Scientist: How does a small protein grip a site made of exposed β-strands, where backbone groups need hydrogen-bond partners and greasy side chains lie beside charged ones? The target is a phage tail protein from Verrucomicrobia bacterium LW23, or possibly one domain of it, and the binder has 66 residues.

Target sequence: MSSVSFNFPSVTLSATCIPAGDGVSGKIVVDMALATLGFTAGNGAGQINRVFRKNFTLAGAASEIINLFDFSDGGPDPVEDVLGRPFALTKVKGLIVQVTSATASASVELGGEGSSAAWKGINGSGTVKIADVEAGTPYLWFNRTGKDVTDATDHLLKLLNSHPSAPVTVAIFVLGSQ

Starting binder: GKYRFEFELKIVPALTLKDVPEERVEALAAEMDAASDEPVLEERDGNVYVLTETMISKFTIDVDDN

Predicted structure:
């Protein structure tokens, strides 16, 4: 029986402090493993059984709306998870969004789709954006019990490239259960 | 004085996939070969695969500690 689990095998933070006018800098490296921050296989708290992963480009001012229930994309075939299985997601437990761009000022507005079907899981709102995800910065959100997805009424996640002309590349992971 | 803190955060999300159907492994491998640098798919013992995506974030915080 196919299964999927998730963790972070490594996390590294390095920091350089540059005092104005002195020319002296220091470097601090913190290397930690977040092995306790993850999900095992299943559909209970702290568990996942479906993962959506996609990389895509958004032109300036363009948006993408992700259907968190089945991830349908207008194509003739159902969208499949990383294990080749269709979605009927009932909970989102992890959301990872990374934005990259040749234009450092580029940003993606996450959430705030605005219709009655907008997903409200993270901030309780379908109209207020969850975050601005700047180029070069990941957005990370995890919840062990998960937030509900309900087809037709609580399932649409918007990503908007808020730069008027510069394209972005978006890498997204949605970790969930059904 | 004034200080600039430049940060680099590197994180590596990892999916462990167990007992994956062979045709799905072939599809994943083809997708990885078409990708430039990420994600990476790595085989382990016992029909286990690990998919990783290295993510690097750079940011700056300016501090004035007058």
């Amino acid at each position: 029986m196919s299964s999927v689990s998730f963790n972070f095998p490594s996390v590294t933070l390095s920091a350089t402090c540059i005092p104005a006018g002195d020319g002296v800098s220091g470097k601090i490296v913190v290397d930690m493993a977040l092995a306790t921050l993850g999900f095992t296989a299943g559909n209970g708290a702290g568990q996942i059984n479906r993962v959506f992963r996609k990389n895509f480009t958004l032109a300036g001012a363009a948006s993408e709306i992700i259907n968190l229930f089945d991830f349908s994309d207008g194509g003739p075939d159902p969208v499949e998870d990383v294990l080749g299985r269709p979605f009927a997601l009932t909970k989102v437990k992890g959301l990872i969004v990374q934005v990259t761009s040749a234009t450092a000022s580029a940003s993606v507005e996450l959430g705030g789709e605005g219709s009655s079907a907008a997903w409200k899981g993270i901030n309780g709102s379908g109209t207020v954006k969850i975050a601005d995800v700047e180029a070069g910065t990941p957005y990370l959100w995890f919840n062990r019990t998960g937030k509900d997805v309900t087809d037709a009424t609580d399932h649409l996640l918007k990503l908007l490239n808020s730069h008027p002309s510069a394209p972005v590349t978006v890498a997204i992971f949605v970790l969930g259960s059904q | 004085g004034k200080y600039r803190f430049e940060f680099e955060l590197k994180i590596v999300p990892a999916l462990t996939l167990k007992d994956v159907p062979e045709e799905r492994v072939e599809a994943l491998a083809a997708e990885m070969d078409a990708a430039s640098d990420e994600p990476v798919l790595e085989e382990r013992d016992g029909n286990v695969y690990v998919l990783t995506e290295t993510m690097i974030s750079k940011f700056t915080i300016d501090v004035d500690d007058n």

Colleague: Nothing here is measured: the structures, and all changes in binding, are a model's predictions. The binder begins with its first two strands paired, backbone to backbone, along the target's stretch from S3 to A20. Its helix and fourth strand cover the neighboring surface. Each variant is compared with the reference, meaning the best design so far.

Scientist: What does E42R, in the binder's third strand, do?

Colleague: It leaves the score essentially level, so the reference stays. Neither glutamate nor arginine keeps up a contact with the target. Binder P39 now rests against target R53, with no evident benefit.

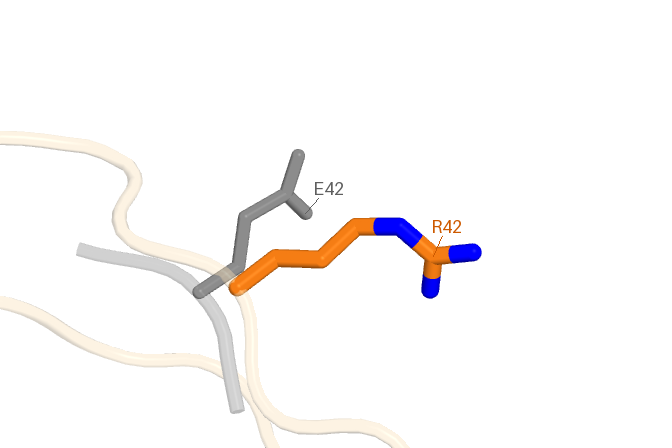
E42R has no target residue near enough to draw; in the close-ups, old side chains are gray, new ones orange and target residues blue. Dashes in these pictures mark polar contacts in a single prediction; the discussion ignores those that don't recur across predictions.

Scientist: And K10A, in the first strand?

Colleague: That variant underperforms in silico and is dropped. The backbone hydrogen bond to target T12 survives, but neighboring binder I11 loses touch with target L140. Alanine favors strands less than lysine does, so it may loosen this segment.

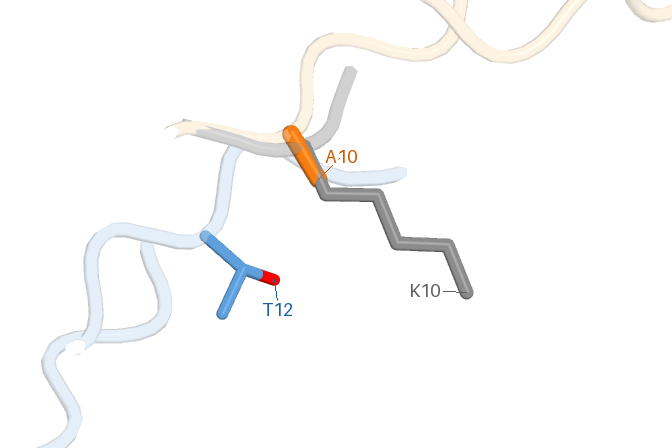
K10A is shown with target T12.

Scientist: How does D33N fare, in the helix?

Colleague: It is superior by the score and becomes the reference. The swap removes a negative charge with little change in size, yet neither residue has a lasting partner on the target. Elsewhere, binder P13 gains contact with target F173. Any benefit is presumably indirect, and the contacts don't establish its cause.

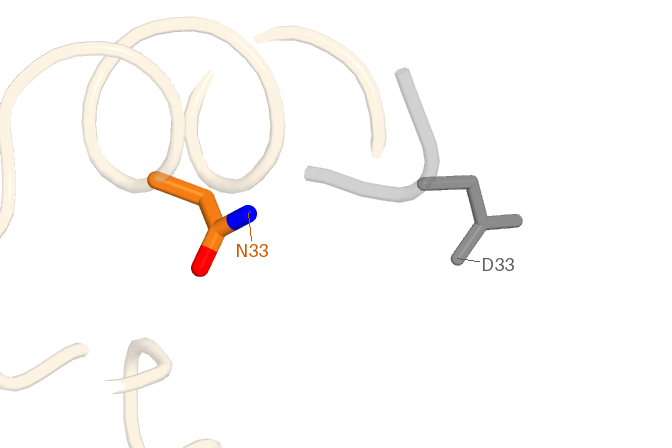
D33N is shown with the old binder laid onto the new pose and no target residue within drawing range.

Scientist: What about T16K, in the second strand?

Colleague: The score hardly moves, and threonine stays. Both residues hydrogen-bond to target S5 through the backbone, which needs no particular side chain. The contact between binder P13 and target F173 disappears at no clear cost, which cautions against crediting it for the D33N result.

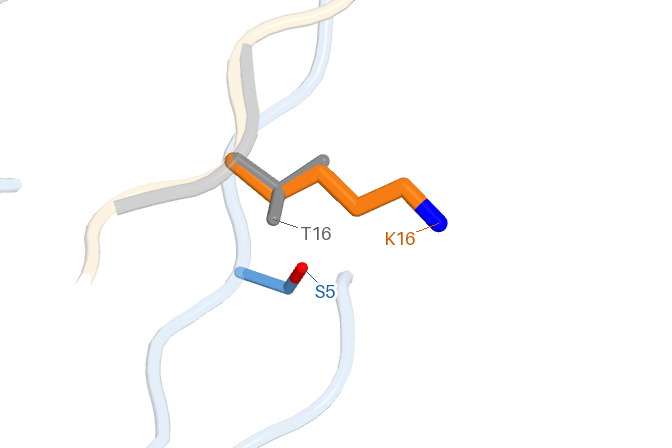
T16K is shown with target S5.

Scientist: Suppose the first strand takes I11T.

Colleague: That is computed to be strongly unfavorable, so isoleucine remains. It nestles against target F8 and L140, whereas threonine keeps F8 and touches V11 in place of L140. Both side chains are β-branched and suit a strand, so the likely problem is putting a smaller, polar residue among greasy neighbors.

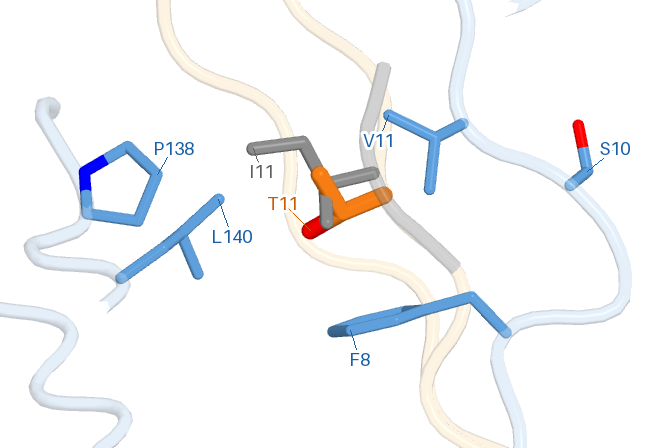
I11T is shown among target F8, S10, V11, P138 and L140.

Scientist: What comes of L15E, in the second strand?

Colleague: It is inferior by the score and is not kept. Leucine lies against target F6, V51 and F173. Glutamate retains V51, reaches V4 and forms a salt bridge with target R53, but gives up both aromatic rings. Contacts also shift around binder L17 and D19. The ion pair apparently cannot repay the cost of bringing a charge into a hydrophobic patch.

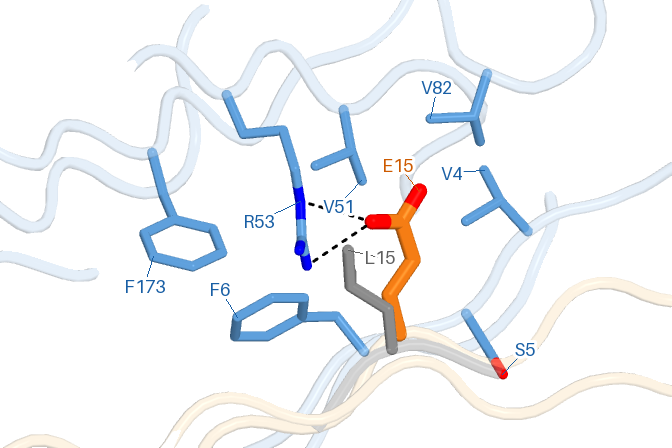
L15E is shown with target V4, S5, F6, V51, R53, V82 and F173.

Scientist: And S57E, in the fourth strand?

Colleague: This variant underperforms badly in silico, and serine stays. Serine hydrogen-bonds to target T137 and to the backbone of G136, while glutamate only grazes T137. Binder P13 and E53 also come away from target F173. The target's loop seems to suit a short hydroxyl side chain, which can donate a hydrogen bond as a longer carboxylate cannot.

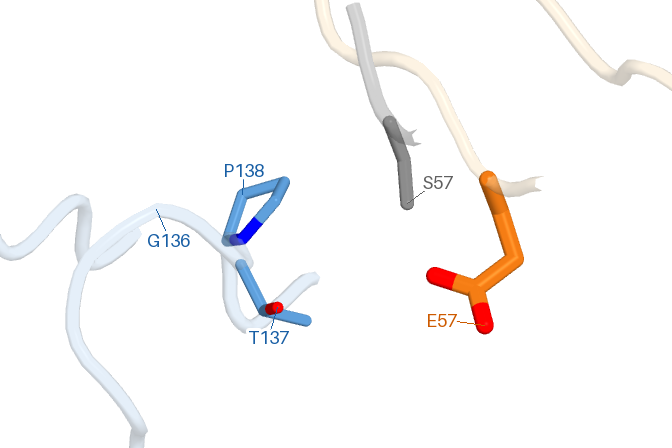
S57E is shown beside target G136, T137 and P138.

Scientist: Back in the helix, what does L28F do?

Colleague: By the score it is far inferior, so it is set aside. Phenylalanine touches target R53 and V82, just as leucine does, but the surroundings rearrange. Binder M32 loses target R53, binder E31 moves from N55 to R53, and binder E53 leaves F173. New contacts form at binder L17 and D19. The bulkier ring may force the helix to sit differently.

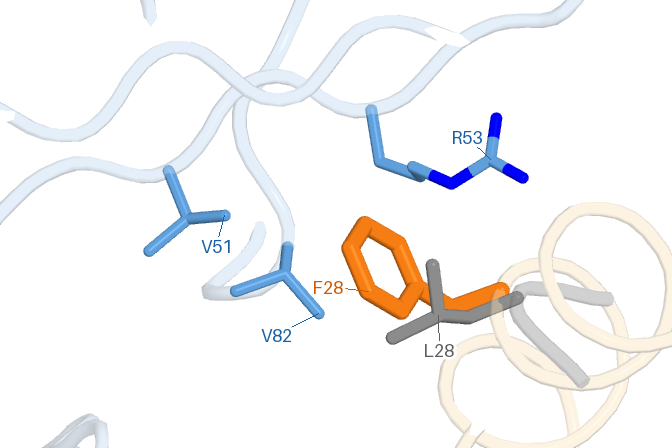
L28F is shown with target V51, R53 and V82.

Scientist: What happens with R24Y, also in the helix?

Colleague: The swap is computed to be highly unfavorable and is discarded. Arginine forms a salt bridge with target E80, hydrogen-bonds to the backbone of D81 and lies along V82, L83 and G84. Tyrosine cannot be placed reliably, so its contacts are unknown. A flexible chain with a positive tip plausibly suits this acidic, partly greasy loop better than a neutral ring.

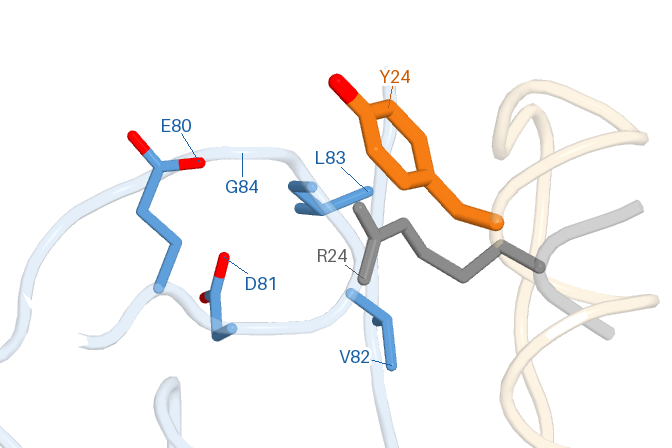
R24Y is shown with the target loop from E80 to G84.

Scientist: How about E53R, in the binder's fourth strand?

Colleague: It underperforms by a wide margin in silico, so glutamate is retained. Binder E53 makes a salt bridge with target R53, which happens to share its number, and leans on target F173. The new arginine gives up both and puts a positive charge beside the target's own. It does hydrogen-bond to target Q98, but repulsion and the lost pairing probably outweigh that.

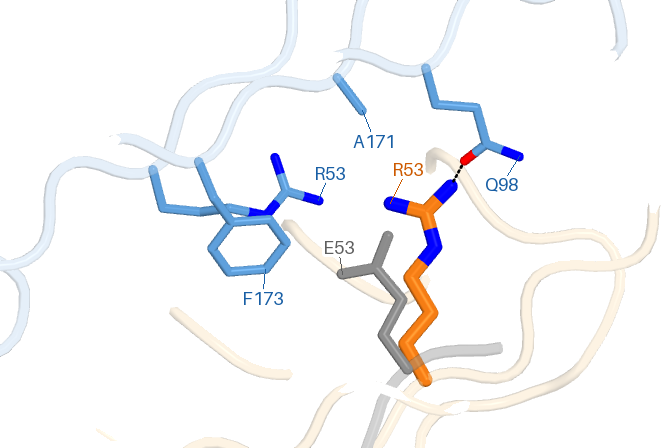
Binder swap E53R is shown with target R53, Q98, A171 and F173.

Scientist: What does E42R do now that the reference carries D33N?

Colleague: Here it outperforms the reference in silico, and the variant with both swaps takes over. Position 42 still has no persistent contact with the target, so the interface offers no explanation. Overall charge or the binder's own fold could be involved. A swap that makes no difference in one background can evidently register in another.

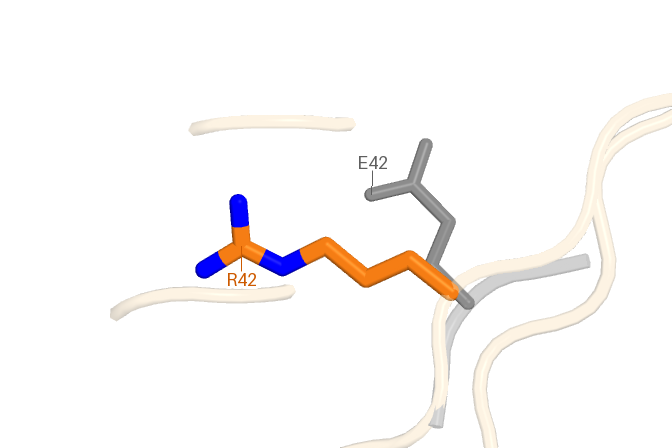
E42R is shown with no target residue close enough to include.

Scientist: And Y3R, near the start of the first strand?

Colleague: It comes out about even by the score, and the reference is unchanged. Arginine meets target C17 and P19, as tyrosine does. Its hydrocarbon stem may stand in for the ring.

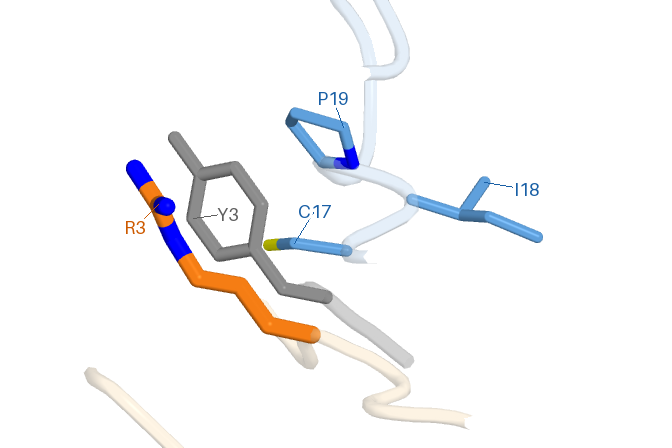
Y3R is shown with target C17, I18 and P19.

Scientist: What about T16R, in the second strand?

Colleague: That one is computed to be unfavorable, and threonine stays again. The backbone bond to target S5 persists, so the contacts don't account for the decline. Lysine is tolerated here in the earlier reference, which argues against blaming positive charge alone. Arginine's bulkier tip or the changed background might matter.

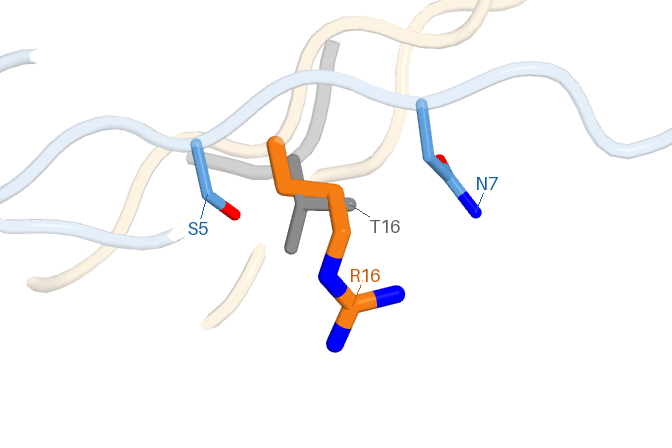
T16R is shown with target S5 and N7.

Scientist: How does L28K fare in the helix?

Colleague: It is markedly inferior by the score, and leucine remains. Lysine keeps the contacts with target R53 and V82 and adds a hydrogen bond to the R53 backbone. Binder I11 gains target P138, while binder E31 loses target N55, as it does with L28F. A positive charge near the target's arginine may be costly. Taken together, the two swaps suggest that this spot needs both leucine's shape and its nonpolar character.

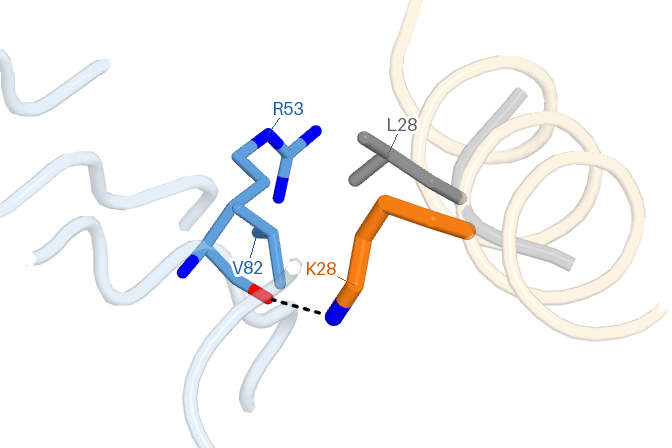
L28K is shown with target R53 and V82.

Scientist: And F5L, in the first strand?

Colleague: It performs on a par with the reference in silico and is not adopted. Leucine touches target C17 just as phenylalanine does, so an aromatic ring seems unnecessary here.

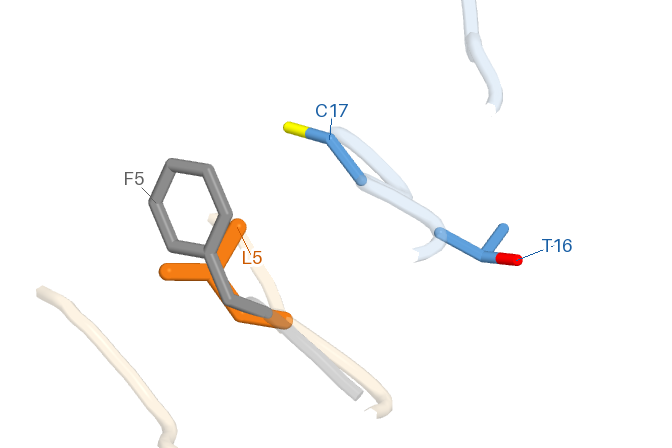
F5L is shown with target T16 and C17.

Scientist: Which design comes out best overall?

Colleague: The one carrying D33N and E42R. It is far superior to the starting binder by the score, and its interface is predicted with confidence, although neither changed residue holds a contact with the target.

Final binder: GKYRFEFELKIVPALTLKDVPEERVEALAAEMNAASDEPVLRERDGNVYVLTETMISKFTIDVDDN

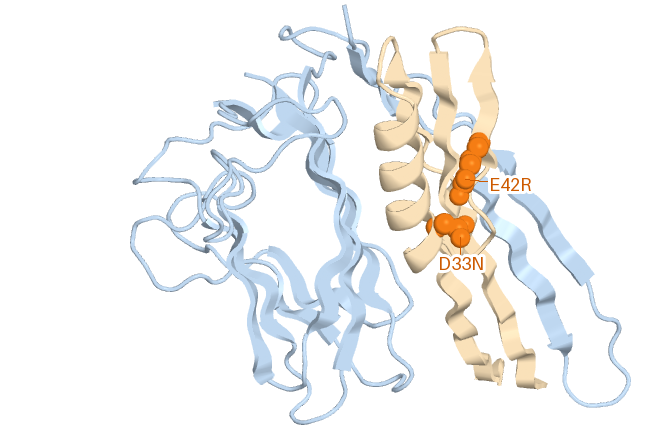
The whole final complex is shown with the target pale blue, the binder pale orange and the side chains that differ from the start as orange spheres.

Scientist: So what does this target want from a binder?

Colleague: The predictions favor two strands that pair with the target's backbone from S3 to A20, supported by hydrophobic side chains: binder I11 against target F8, and binder L15 against target F6, V51 and F173. In the helix, they favor leucine at 28, beside target R53 and V82, and arginine at 24 for the loop around target E80. In the fourth strand, they favor glutamate at 53, opposite the target's arginine, and a small serine at 57 for target G136 and T137.

Binder positions 3 and 5 accept the substitutes tried, while alanine at 10 and arginine at 16 are disfavored even with their backbone bonds intact. Away from the interface, the predictions prefer N33 with R42, for reasons that remain unclear. They argue against polar or charged residues at 11 and 15, a ring at 24 or 28, a long acidic side chain at 57, and positive charge at 28 or 53, close to target R53.